# Nanobody replacements against a YybH family protein

The target, a YybH family protein from Phyllobacteriaceae: MSTTALSDTDIDAIKTMMSDWTTALVNQDWSQWRSYWDEDAVLMPPDHKRIVGRAELVSFASASLGKINSFAFSDWTFDGFGDLAVVTNTIRIEVDGAAPEQPQAANDQMILVRKHADGNWLIHKVIFNGSAAA

The starting nanobody, numbered sequentially like the target: QVQLQESGGGLVQAGGSLRLSCAASGTSIEYLTGGWYRQAPGKEREFVATISPIDRTNYADSVKGRFTISRDNAKNTVYLQMNSLKPEDTAVYYCAVYSTVFSSRGALFYYWGQGTQVTVSS

In silico complex, binder last:
């Protein structure tokens, strides 16, 4: 198998899916938000056990993330082969009623996404670090 | 609407014990950090104990060995067992439940209880 770089079309599709995914989170549209994850997707937050599958992902997000006023990505990189891609970026979030000692959170993340037979990219695995901002 | 309801406070003699409970409704505590804080008259609210979603515990030096924080996710409740109580432990005790997701230094947001009075007489 020779090197297969992601096309610009693939990168645009992944960015669009991730934008729609975070919009659903901000709107607390859990039915739509969960649909962007693979059925067996995994989330690995720092200092938490792994979150596995759509039902647990919704339970975790609705309890742990609060009301998110904004969710932004920056510093994108994309690597990929065939129907599998790795995205790295920085998350910045702002929550309603944020603790006064907490500055806006900024975390590095890595996301594994998969392209399915229907052409849609879905989130397969997510890991992010603890806040490193100083 | 998230609510935290504390119970178990009261008057106790020095050397005695109390168990505080903090029952949460409107959210699941399974993915949150539970904590107890206290405020004596004329003093700032101070940290007492925390228990993380993976049951990692931390204690203020002043209570180590005497107090034990625990949680029961099935009952959606955080507990503080207070043994060998001293007059210095007299305070209003506040339950907090909060998220540490995205932060290594503190809470993303807090839910707070109303507080329960603990009075330790000599």

All structures here are predictions, and each effect comes from comparing computed interfaces rather than from measurement.

## 1. Positions 102 and 108

What follows from F to L at position 102 and L to F at position 108, in the binder's CDR3 loop? F102 contacts target L65, I91, I93, N107 and F128, while L108 meets target I93, V95 and A99.

The pair is predicted to weaken binding, so the starting design remains the parent sequence. L102 loses target I91 and N107, and F108 loses a backbone hydrogen bond to A99. Leucine may underfill the hydrophobic pocket, though either replacement could be responsible.

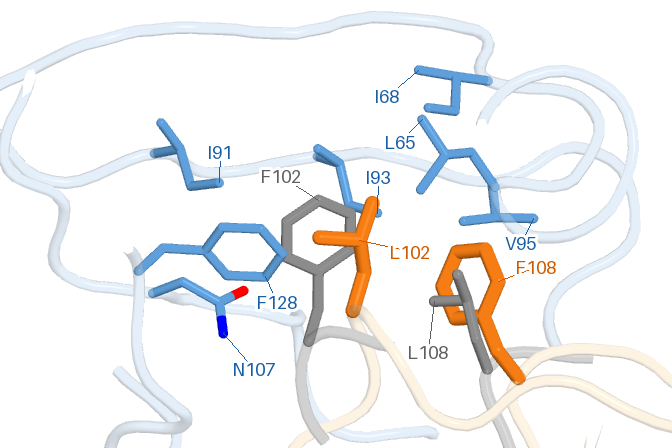
F to L at position 102 and L to F at position 108 near target L65, I93 and F128, with old side chains gray, new ones orange and target residues blue. Dashes in these pictures mark polar contacts in a single prediction; the text counts only contacts that most of the models share.

## 2. Position 106

How does G to R at position 106 fare? This CDR3 glycine only grazes target Q102.

The modelled interface improves, and R106 joins the parent sequence. Arginine hydrogen-bonds to the backbone of target P103. Its reach probably helps, even though binder S103 and L108 give up contacts.

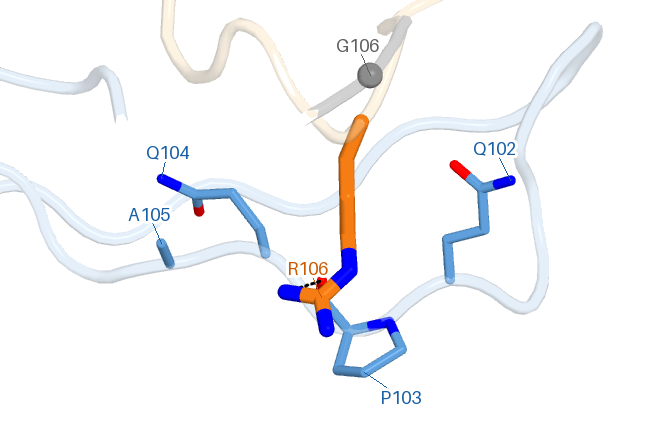
G to R at position 106, beside target Q102 and P103.

## 3. Position 53

What does P to N at position 53 do? The CDR2 proline rests against target H48.

Predicted binding weakens sharply. N53 keeps that contact and adds a hydrogen bond to H48, while binder R106 loses its bond to target P103. Proline's rigidity may matter more than an extra polar contact.

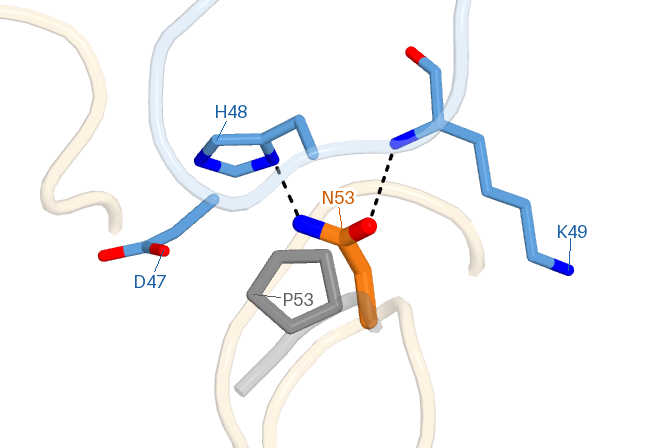
P to N at position 53, beside target D47, H48 and K49.

## 4. Position 102

What happens with F to P at position 102? In the parent sequence, the ring lies among target L65, F71, I93 and F128, and the backbone hydrogen-bonds to N107.

The modelled interface deteriorates greatly, and the variant cannot be placed reliably. Proline lacks both the aromatic ring and a backbone NH, and may also distort CDR3.

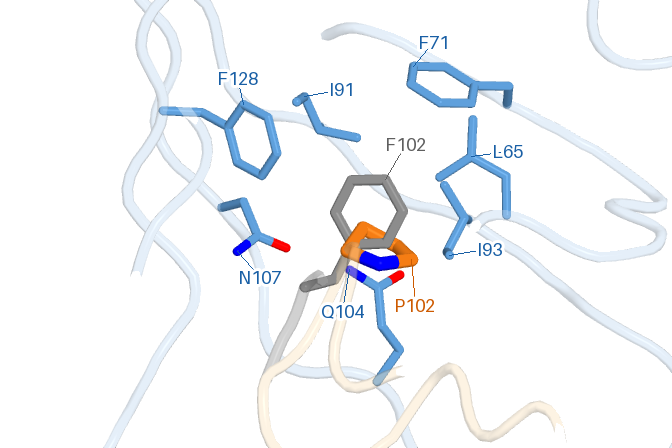
F to P at position 102, overlaid on the parent's pose near target L65, I93 and F128.

## 5. Positions 32 and 104

How do L to Y at position 32 and S to M at position 104 combine? L32 in CDR1 touches target S64, while S104 in CDR3 has no consistent partner.

Together they are predicted to weaken binding greatly. Y32 adds a hydrogen bond to the backbone of target A63 and M104 meets P46, but binder F102 loses target F71 and R106 loses its bond to P103. Either larger side chain might displace the loops.

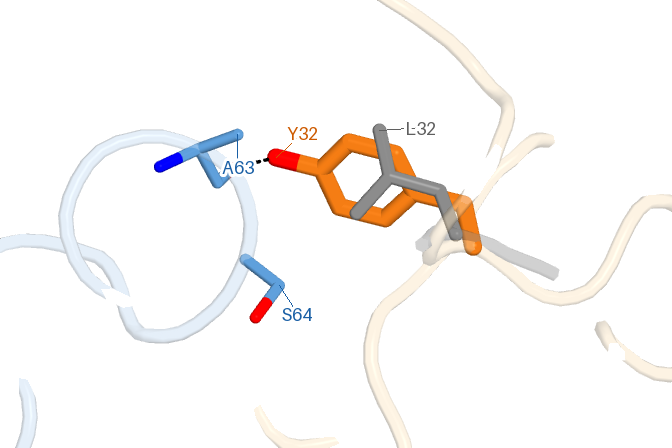
L to Y at position 32, beside target A63 and S64.

## 6. Position 109

What comes of F to R at position 109? This CDR3 ring lies over target S64, L65 and G66.

Predicted binding weakens severely, and no trustworthy arrangement of the complex emerges. A flexible, charged side chain is probably a poor substitute for a flat ring on this surface.

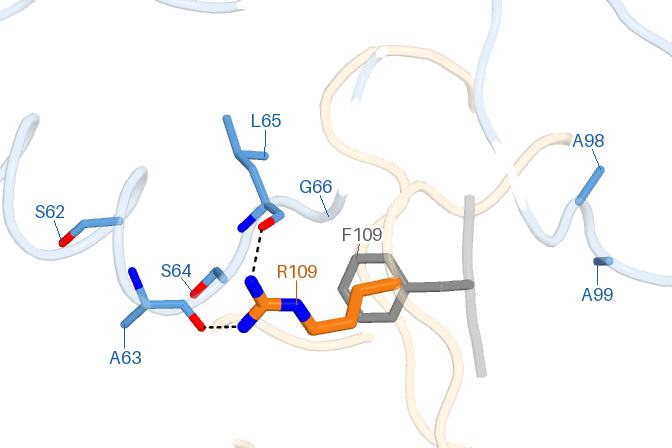
F to R at position 109, near target S64, L65 and G66.

## 7. Positions 31 and 101

What is the effect of Y to F at position 31 with V to L at position 101? Y31 in CDR1 contacts target I51, S59 and F60, with a backbone hydrogen bond to H48. V101 in CDR3 touches target F60, L65 and F128.

The modelled interface deteriorates markedly. F31 now lies against target H48, F60 and S64, L101 adds P45, and binder L32 and S99 both lose target S64. These conservative replacements seem to rearrange a tight fit, though their effects cannot be separated.

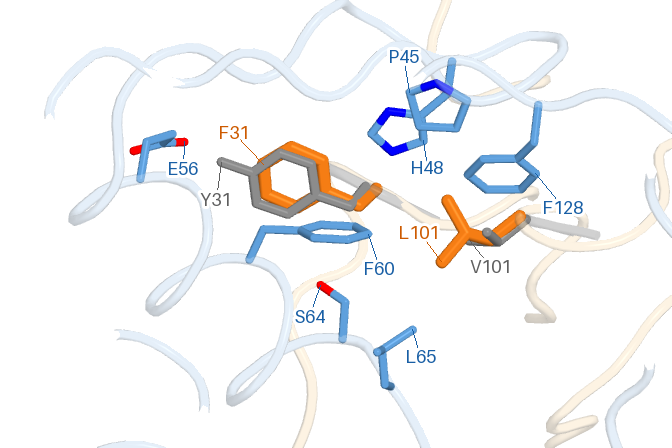
Y to F at position 31 and V to L at position 101, around target H48, F60 and S64.

## 8. Position 53

How does the binder respond to P to Y at position 53? The proline sits against target H48.

Binding is predicted to weaken considerably. Y53 keeps H48 and hydrogen-bonds to the backbone of target K49. However, binder I54 loses target D47 and H48, and R56 loses its salt bridge to D47, suggesting that the bulky ring pushes CDR2 aside.

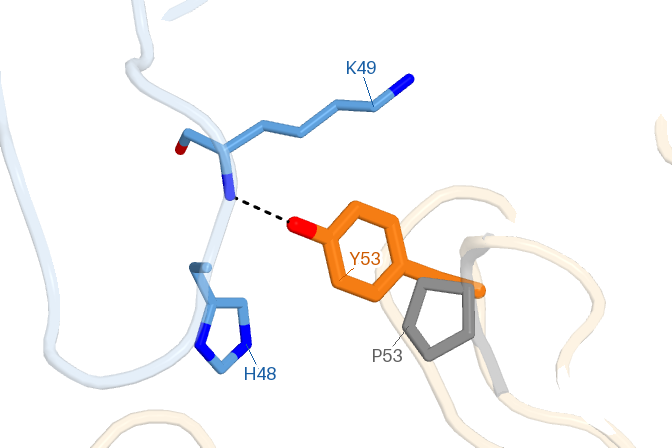
P to Y at position 53 near target H48 and K49, with the parent overlaid on the new pose.

## 9. Positions 103 and 104

What about S to N at position 103 with S to P at position 104? In CDR3, S103 shares a backbone hydrogen bond with target G130, and S104 makes no lasting contact.

This variant is predicted to strengthen binding and becomes the parent sequence. P104 settles against target P46 and D47, while N103 only brushes S131. Binder L108 and Y110 regain target A99, although other contacts lapse, including the R106 hydrogen bond. Proline may stiffen the loop while adding contact surface, but neither replacement is tested alone.

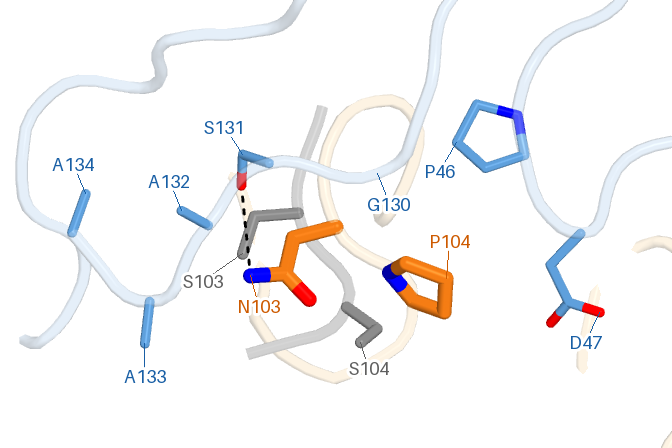
S to N at position 103 and S to P at position 104, near target P46, D47 and S131.

## 10. Positions 99 and 104

Where do S to Q at position 99 and P to S at position 104 lead? S99 in CDR3 touches target S64 and hydrogen-bonds to its backbone, while P104 meets target P46 and D47.

The modelled interface deteriorates steeply. Q99 preserves both interactions with S64, but S104 finds no stable partner. Losing proline's packing is one plausible cause, and crowding by the longer glutamine is another.

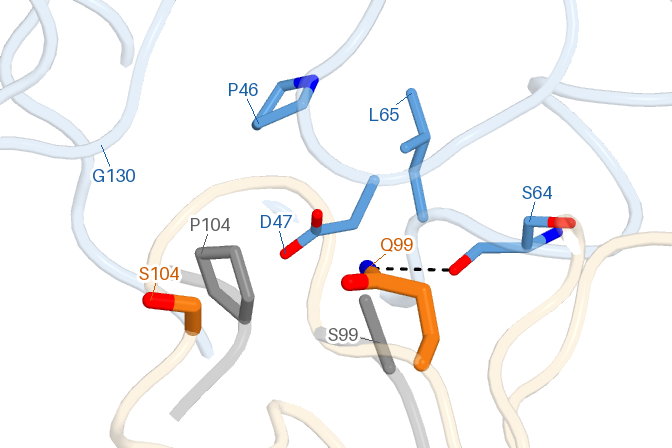
S to Q at position 99 and P to S at position 104, near target P46, D47 and S64.

## 11. Position 109

What does F to S at position 109 bring? The ring covers target S64, L65 and G66.

Predicted binding weakens. S109 hydrogen-bonds to the backbone of target G66, which apparently does not repay the loss of broad aromatic packing.

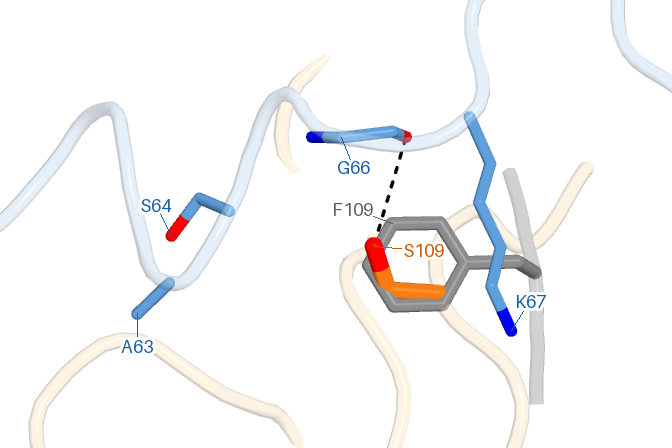
F to S at position 109 near target S64 and G66, with the parent overlaid on the new pose.

## 12. Position 27

How does T to L at position 27 turn out? This CDR1 threonine just skims target A63.

The modelled interface deteriorates. Leucine makes the same marginal contact, so the contacts do not explain the result.

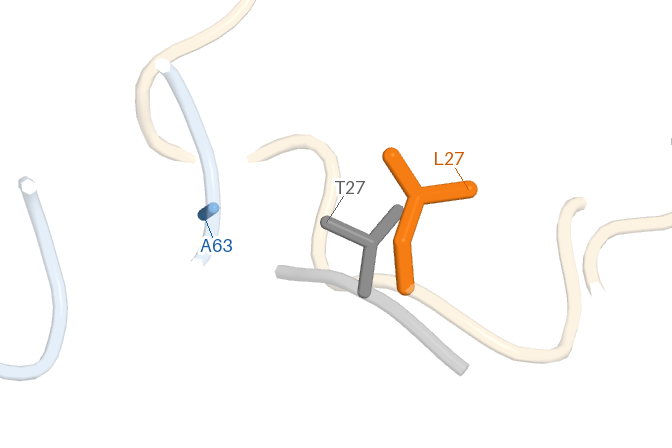
T to L at position 27, beside target A63.

## 13. Position 32

What results from L to H at position 32? The leucine leans on target S64.

The replacement is predicted to weaken binding. H32 shifts to target A63 and hydrogen-bonds to its backbone, as Y32 does in variant 5. Leucine may simply fit beside S64 better than a polar ring.

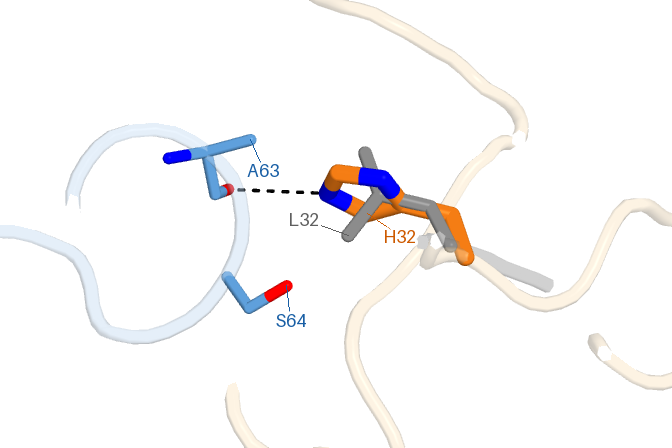
L to H at position 32, beside target A63 and S64.

## 14. Position 31

How does Y to N at position 31 affect the interface? Tyrosine contacts target I51, S59 and F60, and hydrogen-bonds to E56 and, through its backbone, H48.

The modelled interface deteriorates greatly. N31 keeps F60 and makes backbone hydrogen bonds to target H48 and S64, but loses I51, E56 and S59. Asparagine is probably too short to span this patch.

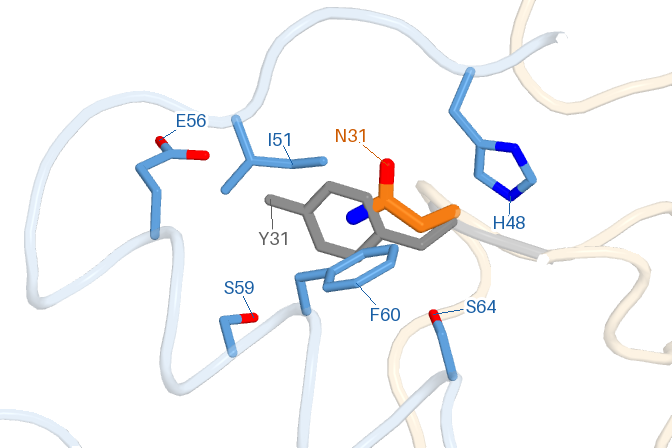
Y to N at position 31, among target H48, I51, E56 and F60.

## 15. Position 109

What does F to R at position 109 do now that the parent sequence carries N103 and P104? The ring still spans target S64, L65 and G66.

Binding is again predicted to weaken sharply. R109 retains only G66, and binder L108 and Y110 lose target A99. Taken with the serine variant, this suggests a need for a broad nonpolar face.

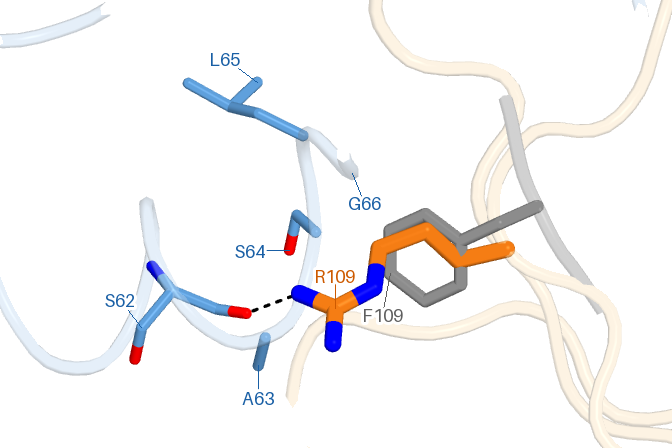
F to R at position 109 near target S64, L65 and G66, with the parent overlaid on the new pose.

## 16. Positions 54 and 56

What follows from I to P at position 54 with R to N at position 56? In CDR2, I54 lies along target D47, H48 and K49, and R56 forms a salt bridge with D47.

Predicted binding weakens greatly. P54 keeps only K49, N56 scarcely reaches D47, and binder Y31 loses its bond to target H48. Lost charge pairing and reduced packing could each contribute.

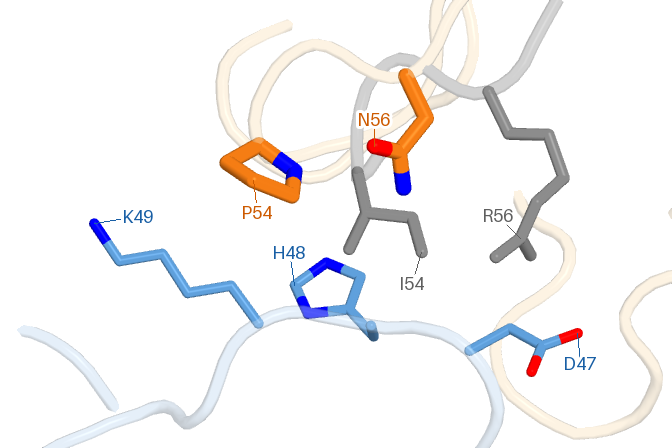
I to P at position 54 and R to N at position 56, beside target D47, H48 and K49.

## 17. Position 52

How does S to N at position 52 fare? This CDR2 serine makes only glancing contact with target D47.

The modelled interface improves, and N52 enters the parent sequence. Its own contact stays marginal and offers no explanation. Elsewhere, binder V101, F102 and N103 gain target H48, F71 and S131 respectively, while Y31, P104 and L108 shed contacts, so the benefit may be indirect.

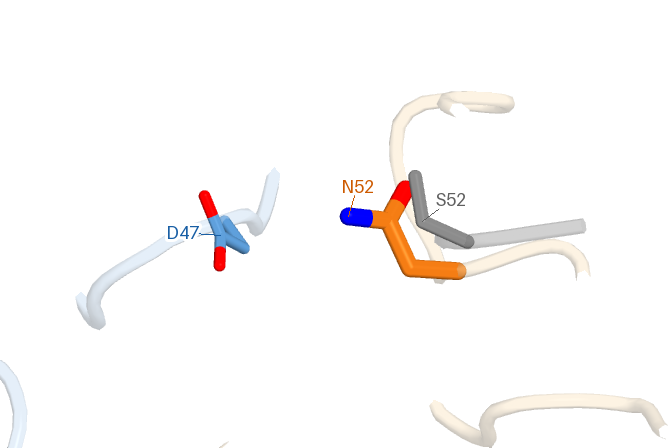
S to N at position 52, beside target D47.

## 18. Position 106

What happens with R to I at position 106? In the current parent sequence, arginine hydrogen-bonds to the backbone of target P103 and rests on Q104.

Isoleucine is predicted to weaken binding. It touches target Q102 instead, while binder F102 loses target F71 and both F102 and N103 lose S131. As in the comparison with glycine, a long hydrogen-bond donor seems preferable.

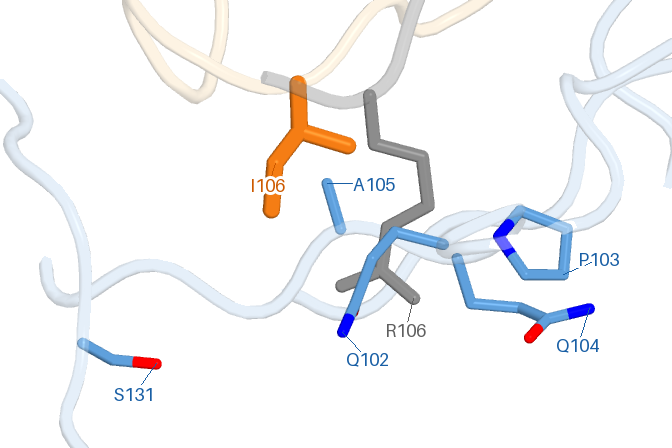
R to I at position 106, near target Q102, P103 and Q104.

## What the predictions favor

Variant 17 is the best design, with a confidently modelled interface and much stronger predicted binding than the start. It carries S to N at position 52, S to N at position 103, S to P at position 104 and G to R at position 106.

Its sequence: QVQLQESGGGLVQAGGSLRLSCAASGTSIEYLTGGWYRQAPGKEREFVATINPIDRTNYADSVKGRFTISRDNAKNTVYLQMNSLKPEDTAVYYCAVYSTVFNPRRALFYYWGQGTQVTVSS

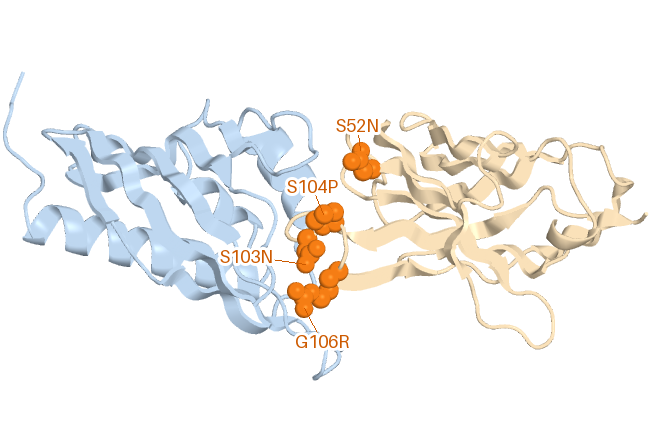
The whole final complex, with the target pale blue, the binder pale orange and side chains that differ from the start as orange spheres.

The predictions favor aromatic anchors on the binder: F102 in the pocket lined by target L65, F71, I91, I93 and F128, Y31 against target S59 and F60, and F109 over target S64 and G66. Beside them, binder L32, S99 and V101 appear to suit a close fit around target F60 and S64.

At the target loop from D47 to K49, the favored binder offers rigid P53, hydrophobic I54 and positively charged R56, the latter two tested only together. Predicted gains come from a long hydrogen-bond donor at binder position 106, the N103 and P104 pair, and N52, whose role is unclear.

The models argue against shrinking the aromatic anchors, putting arginine at position 109, or trading P53 or L32 for an extra hydrogen bond. On this target, a new polar contact is not expected to compensate for disturbed packing or loop shape.